The target was the integron-associated effector binding protein domain-containing protein from Bacillaceae.

Target sequence: MTGEKREETFRIVGLKGKGNFADFSTEVPSLAQRIMEKIDELQAVTGPEVAIYEPKRDRDHVEGIYYVGVIVNDPLTSVPDGMTYLELNEEYAMGKGHDIENLHKDLMNWMDDQGYQRKTEAYIVETYHPMEDGGEEVVVYLPIEGA

Starting minibinder sequence: RRRFRFKNKKEFEKFAKIFREMMKENGLKLSEEELKEILEELFEEFLEEFDDEDFDDEERRERRRRMFRFFVRHALRAYRFMLFQNSQ

This is the structural model for those sequences.
Amino acid sequence: MTGEKREETFRIVGLKGKGNFADFSTEVPSLAQRIMEKIDELQAVTGPEVAIYEPKRDRDHVEGIYYVGVIVNDPLTSVPDGMTYLELNEEYAMGKGHDIENLHKDLMNWMDDQGYQRKTEAYIVETYHPMEDGGEEVVVYLPIEGA
Amino acid sequence: RRRFRFKNKKEFEKFAKIFREMMKENGLKLSEEELKEILEELFEEFLEEFDDEDFDDEERRERRRRMFRFFVRHALRAYRFMLFQNSQ
């Protein structure tokens, strides 16, 4: 896999969650269902679906913040009740794929080859892009320390 | 944590088929025991959010299947992240 170093500004409207990292596979889908119920209130939705994750920093860090939502093209001054608007700006290592087991691992290996270090105090961003065959392409953005 | 017994084997088989198709689309390879555990947890959580007792309407059954696909899609996204976090 070939990664890419990119500076990005993400503008997101979404729902915030917090819970044990070990429970994300059930908690995140529940949060996402609440967004589905609010879609009619998001009249200016233009970008891909996004998930944002607080990275686990060490073994004692067991609970994290997550968001599920959509990317928007322009800053918003208001959002539907219960939703959050946020902006993220970082340098990222970016990688694309649809392999559940290897996507992040391959990106980390590419980062090691390039000499990039993870910035673990910044959120990880994943964007999801539908494909015609019913699957999706996942784009992962891992924040990196500045040079 | 909470585990529900599936009350209708035919209904469970439909959701299991959806789940298996989505796992294949995402290249996930788990043991049959792991798949069963994940499916039971996801289905249990899904029922808590979308427990609809009126299942005789085909439109409602199809909507429920679409919602389950949506639920599983998000679960797989989060599971991919969990695999990464656990490997660190």

All structures and binding outcomes described here were predicted by computation rather than measured.

Round 1 changed the binder's leucine 28 to methionine and arginine 77 to glutamate, and predicted affinity was far lower. Leu28, in a loop, had rested against the target's Ile100 and Glu101. Arg77, on helix 3, had formed salt bridges with target Glu49 and Glu136 and lain against Tyr128. The variant could not be placed reliably, plausibly because a negative charge now faced two carboxylates.

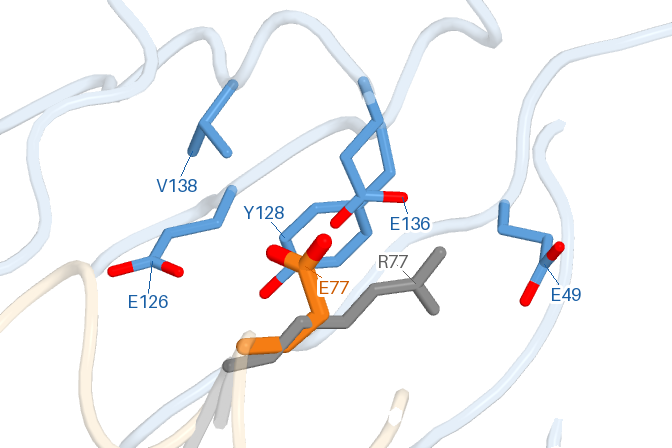
Arginine 77 (gray) to glutamate (orange), overlaid on the earlier pose, with target Glu49, Tyr128 and Glu136 among the residues in blue. Only one of the repeated predictions is pictured each time, with dashes for its possible hydrogen bonds; the text counts only contacts that most of the models share.

Round 2 returned to the starting design with arginine 77 to lysine and glutamine 85 to lysine. The modelled interaction became much weaker, with no dependable binding mode. Binder Gln85, also on helix 3, had touched target Pro55 and hydrogen-bonded to the backbone of Lys56. Lysine preserved the charge at 77 but lacked arginine's broad, hydrogen-bonding guanidinium group; either mutation could have been responsible.

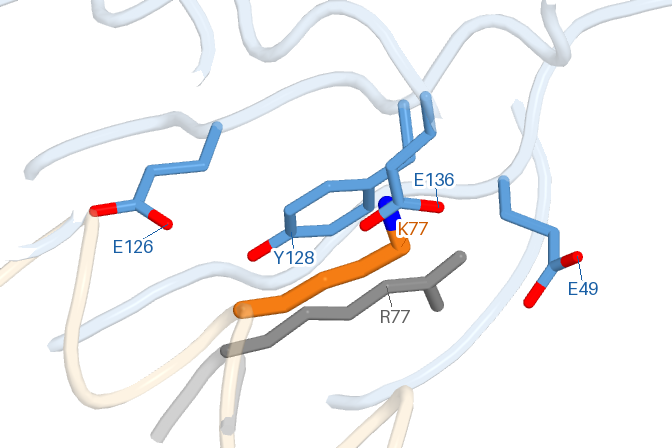
Arginine 77 to lysine, overlaid on the earlier pose beside target Glu49, Tyr128 and Glu136.

In round 3, asparagine 8 to aspartate, phenylalanine 19 to tyrosine and leucine 76 to tyrosine gave a design expected to be a much weaker binder. The two helix 1 residues had made no consistent target contact, whereas Leu76 had leaned on target Ile100. A bulky ring may have fitted poorly there, but the complex was too uncertain to tell.

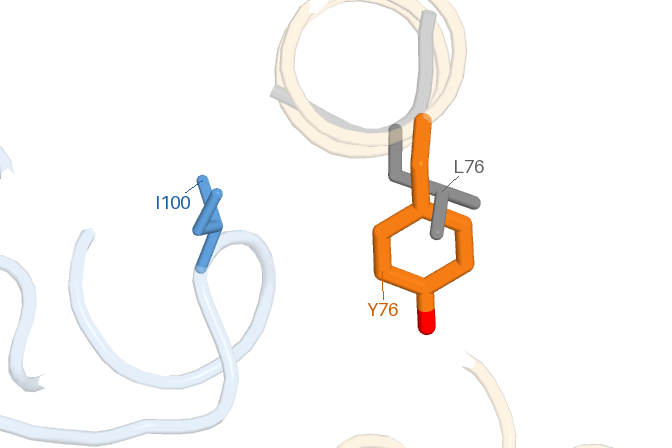
Leucine 76 to tyrosine, next to target Ile100.

Round 4 combined phenylalanine 50 to leucine, leucine 76 to phenylalanine and arginine 77 to serine. This variant was predicted to bind far more weakly, and its placement was unresolved. Phe50, on helix 2, had lacked a steady target partner. The likelier causes were another ring at 76 and a serine too short and uncharged to replace the salt bridges.

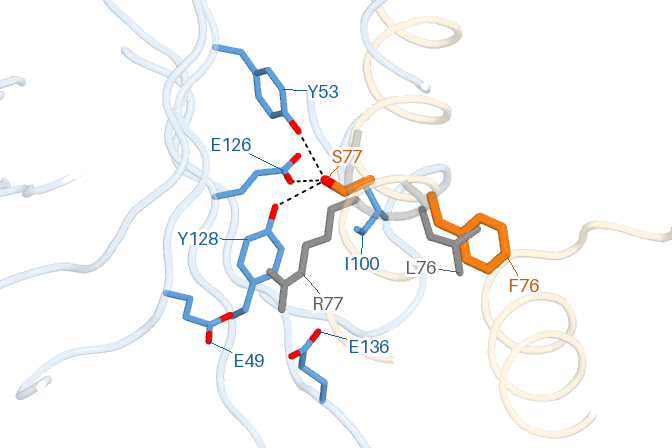
Arginine 77 to serine and leucine 76 to phenylalanine, with target Glu49, Ile100 and Glu136.

With leucine 83 to valine and phenylalanine 84 to tyrosine in round 5, predicted affinity was lower. Near the end of helix 3, the shorter Val83 kept target Glu101 but lost Ile100. Tyr84 retained target His104 and gained Glu101, giving up Met108, Arg118 and Leu142. Reduced hydrophobic contact probably outweighed a new salt bridge from binder Arg73 to target Glu49.

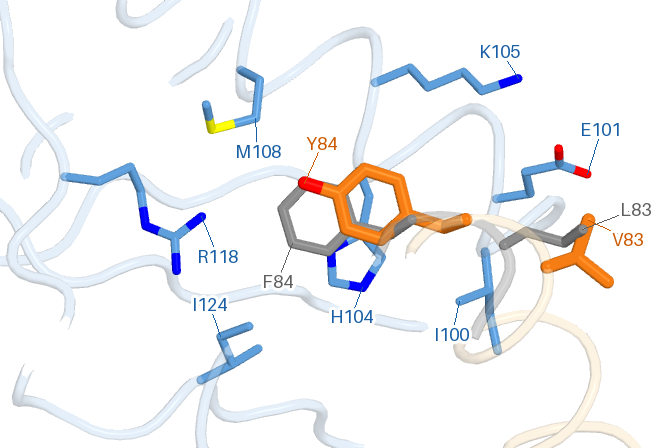
Phenylalanine 84 to tyrosine and leucine 83 to valine, near target Ile100, Glu101, His104 and Met108.

Round 6 introduced lysine 9 to arginine and histidine 74 to tryptophan, and the modelled interaction got stronger. Position 9 had no stable target contact before or after. On helix 3, His74 had touched target Pro29 and Ala32 and hydrogen-bonded to Glu49. As the binder shifted, Trp74 lay against these residues and also reached Val28, Ala51, Val68 and Tyr128, suggesting that the larger indole filled a mostly nonpolar pocket. This variant became the parent sequence.

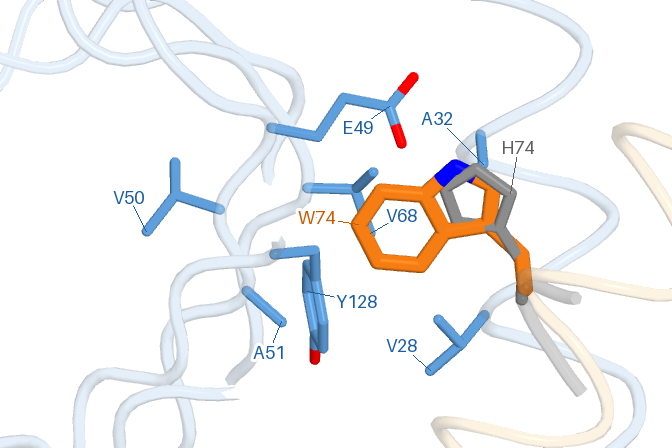
Histidine 74 to tryptophan, among target Val28, Ala32, Glu49, Ala51, Val68 and Tyr128.

Round 7 took tryptophan 74 to isoleucine and arginine 80 to isoleucine. Predicted affinity fell sharply, and no trustworthy complex emerged. Isoleucine presumably could not fill the indole's space, and at 80 it could not maintain the salt bridge that arginine had made with target Asp99 while touching Ile100.

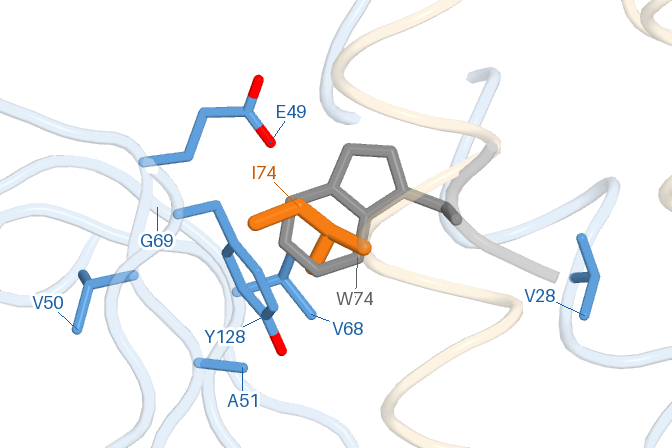
Tryptophan 74 to isoleucine, with target Val28, Ala51, Val68 and Tyr128.

Methionine 67 to threonine and asparagine 86 to glutamate, in round 8, left predicted affinity about the same. On helix 3, position 67 traded target Met36 for Gln33, while position 86, previously without a steady partner, only grazed Ala22 and Lys56. Neither mutation was kept.

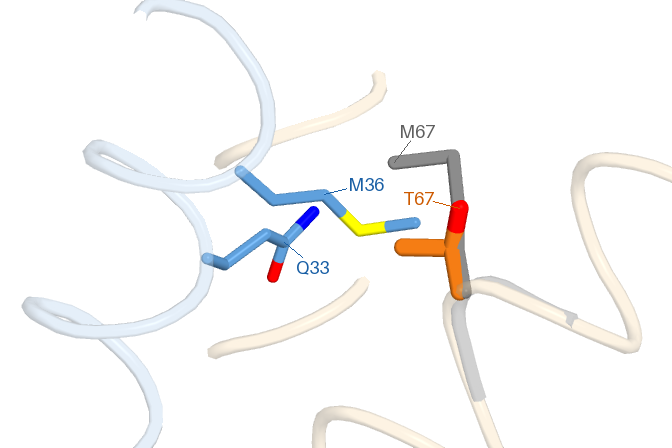
Methionine 67 to threonine, beside target Gln33 and Met36.

Round 9 paired glutamine 85 to methionine with asparagine 86 to tyrosine, and the modelled interaction was essentially as strong as before. Met85 added target Phe24 but lost the hydrogen bond to the Lys56 backbone. Tyr86 met target Phe21, Ala22 and Lys56 and hydrogen-bonded to the Ala22 backbone. Gains and losses may have cancelled, and the parent sequence stayed.

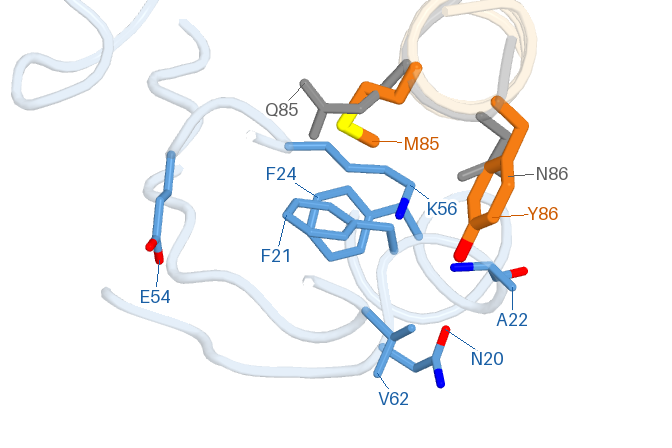
Glutamine 85 to methionine and asparagine 86 to tyrosine, with target Phe21, Ala22, Phe24 and Lys56.

After alanine 16 to isoleucine and phenylalanine 19 to tyrosine in round 10, the design was predicted to bind more tightly. Neither helix 1 position had steadily engaged the target. Now Ile16 touched target Gln33, and Tyr19 lay against Thr26 and hydrogen-bonded to the Ser25 backbone, presumably through its added hydroxyl. Binder Arg20 also gained a salt bridge with target Glu27 and a hydrogen bond to Ser30. Both mutations were carried forward. Tyr19 had also appeared in round 3, so that loss probably reflected its companions or the earlier parent sequence.

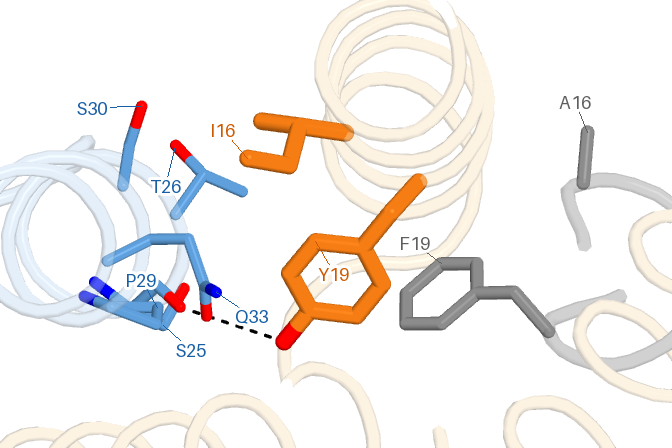
Phenylalanine 19 to tyrosine and alanine 16 to isoleucine near target Ser25, Thr26 and Gln33, with the old binder overlaid on the new pose.

Round 11, tyrosine 19 to serine with phenylalanine 71 to tyrosine, yielded what was expected to be a weaker binder. On helix 3, Tyr71 still touched target Pro29. Ser19, however, no longer held target Ser25 or Thr26, and binder Arg20 lost its links to target Glu27 and Ser30. The tyrosine at 19 had apparently helped to seat helix 1.

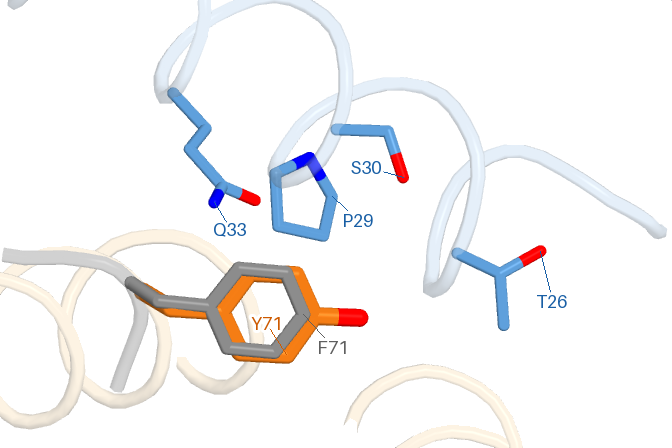
Phenylalanine 71 to tyrosine, with target Thr26, Pro29, Ser30 and Gln33.

Round 12 changed phenylalanine 81 to isoleucine and glutamine 85 to leucine, and the modelled interaction weakened. Ile81, on helix 3, kept target Phe24 and Tyr53 but exchanged His104 and Ile124 for Glu126. Leu85 kept target Phe21 and left Lys56 for Phe24, Tyr53 and Pro55. Farther away, binder Arg20 again lost its polar links, so the local contacts alone did not clearly explain the result.

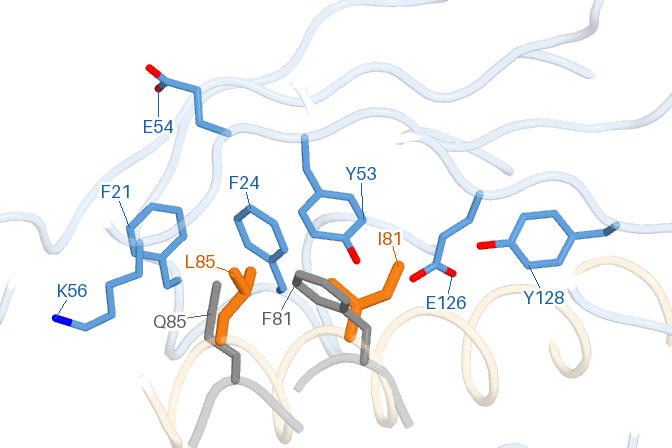
Phenylalanine 81 to isoleucine and glutamine 85 to leucine, among target Phe21, Phe24, Tyr53 and Glu126.

Round 13 brought alanine 75 to glutamate, arginine 77 to leucine and phenylalanine 81 to tyrosine. Predicted affinity was much lower. The binder sat differently, with Glu75 against target Phe24, Leu77 against Tyr53 and Tyr66, and Tyr81 against Gly19 and Gly64. Removing the Arg77 salt bridges and putting a charge where the small Ala75 had met target Pro29 could each have disfavored the earlier arrangement.

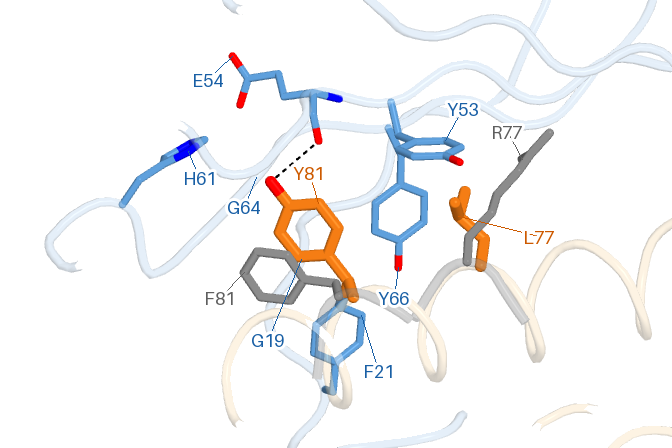
Phenylalanine 81 to tyrosine and arginine 77 to leucine near target Gly19, Tyr53, Gly64 and Tyr66, with the old binder overlaid on the new pose.

In round 14, methionine 67 to arginine and glutamine 85 to leucine made no appreciable difference to predicted affinity. Arg67 retained target Met36, added Gln33 and formed a salt bridge with Glu37, while Leu85 kept Phe21 but lost Lys56. One change may have offset the other, and the pair was not adopted.

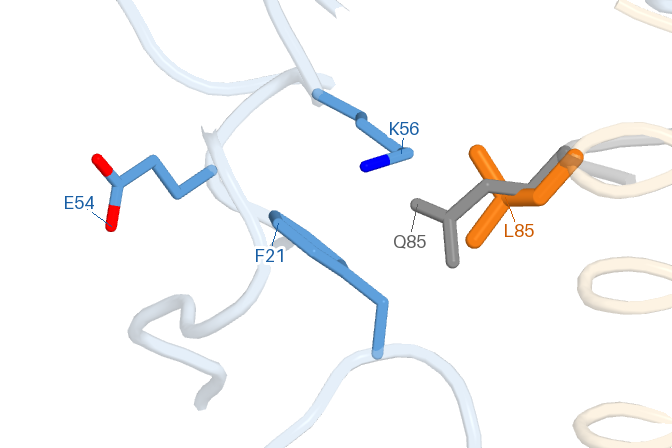
Glutamine 85 to leucine, beside target Phe21, Glu54 and Lys56.

The round 15 variant, with leucine 83 to isoleucine and glutamine 88 to isoleucine, was predicted to bind about as tightly as the parent sequence, which was retained. Ile83 touched target Glu101 just as leucine had. The binder's terminal residue merely brushed the target in both forms, at Met108 before and at Lys56 and Arg118 afterward.

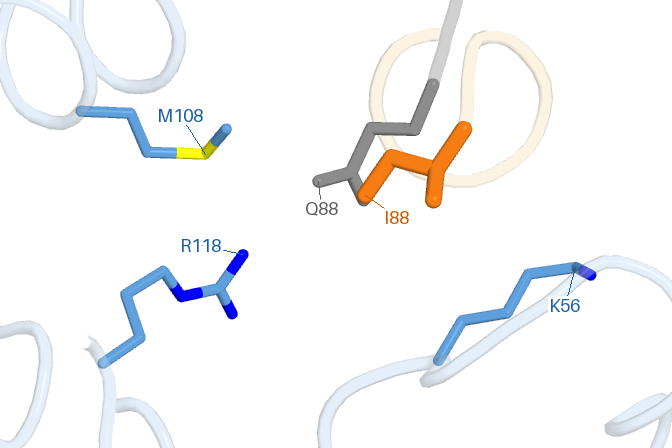
Glutamine 88 to isoleucine, with target Lys56, Met108 and Arg118.

Round 16 combined glutamate 32 to methionine, methionine 67 to arginine and phenylalanine 81 to isoleucine, and predicted affinity was higher. On helix 2, Glu32 had lacked a lasting contact, whereas Met32 reached target Glu101, perhaps because like charges no longer repelled. Arg67 exchanged target Met36 for a salt bridge with Glu37, and Ile81 made the same contacts as in round 12. Since Arg67 and Ile81 had each appeared without an overall gain, no single mutation could be credited. All three were kept.

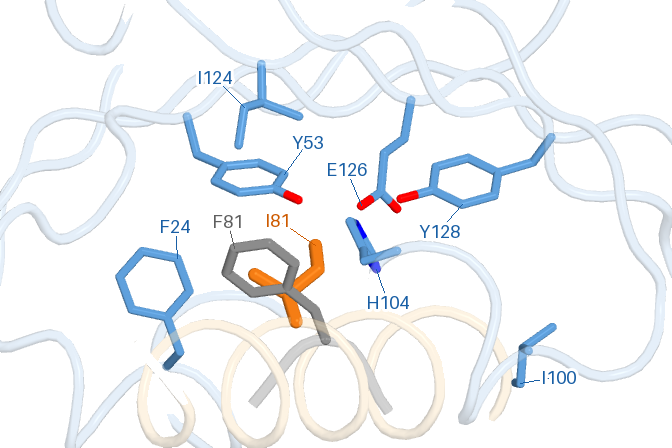
Phenylalanine 81 to isoleucine, among target Phe24, Tyr53, His104, Ile124 and Glu126.

The best design overall carried the mutations of rounds 6, 10 and 16 and was expected to be a far stronger binder than the starting design.

Final sequence: RRRFRFKNRKEFEKFIKIYREMMKENGLKLSMEELKEILEELFEEFLEEFDDEDFDDEERRERRRRRFRFFVRWALRAYRIMLFQNSQ

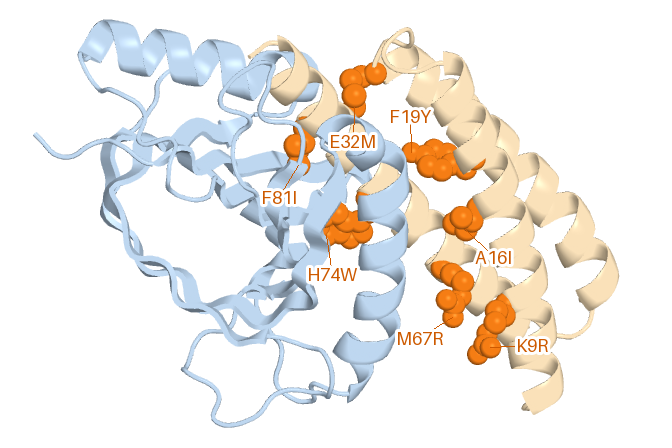
The whole final complex, with the target pale blue, the binder pale orange and side chains that differ from the start as orange spheres.

For this target, the predictions favored a binder whose helix 3 combined nonpolar packing with positive charge. A large aromatic at 74 suited the pocket around target Val28, Ala51, Val68 and Tyr128. Arginine at 77 paired with target Glu49 and Glu136, while arginines at 67, 73 and 80 met Glu37, Glu49 and Glu126, respectively. Binder Phe70, Phe71 and the small Ala75 and Ala78 covered the target helix from Val28 to Met36. Hydrophobic residues at 81 and 82 lay against target Phe24, binder Phe84 met target His104 and Met108, and glutamine at 85 supplied hydrogen bonds to the target backbone. On helix 1, Tyr19 and Arg20 provided a polar attachment to the target between Ser25 and Ser30, and on helix 2 an uncharged Met32 reached target Glu101.

The predictions disfavored variants that replaced Arg77, even with lysine, shrank Trp74 or Tyr19, put a ring at 76 or a charge at 75, or paired Val83 with Tyr84. Variants altered at 86 or 88 changed little. Because every round combined mutations, each single-position preference remained an inference.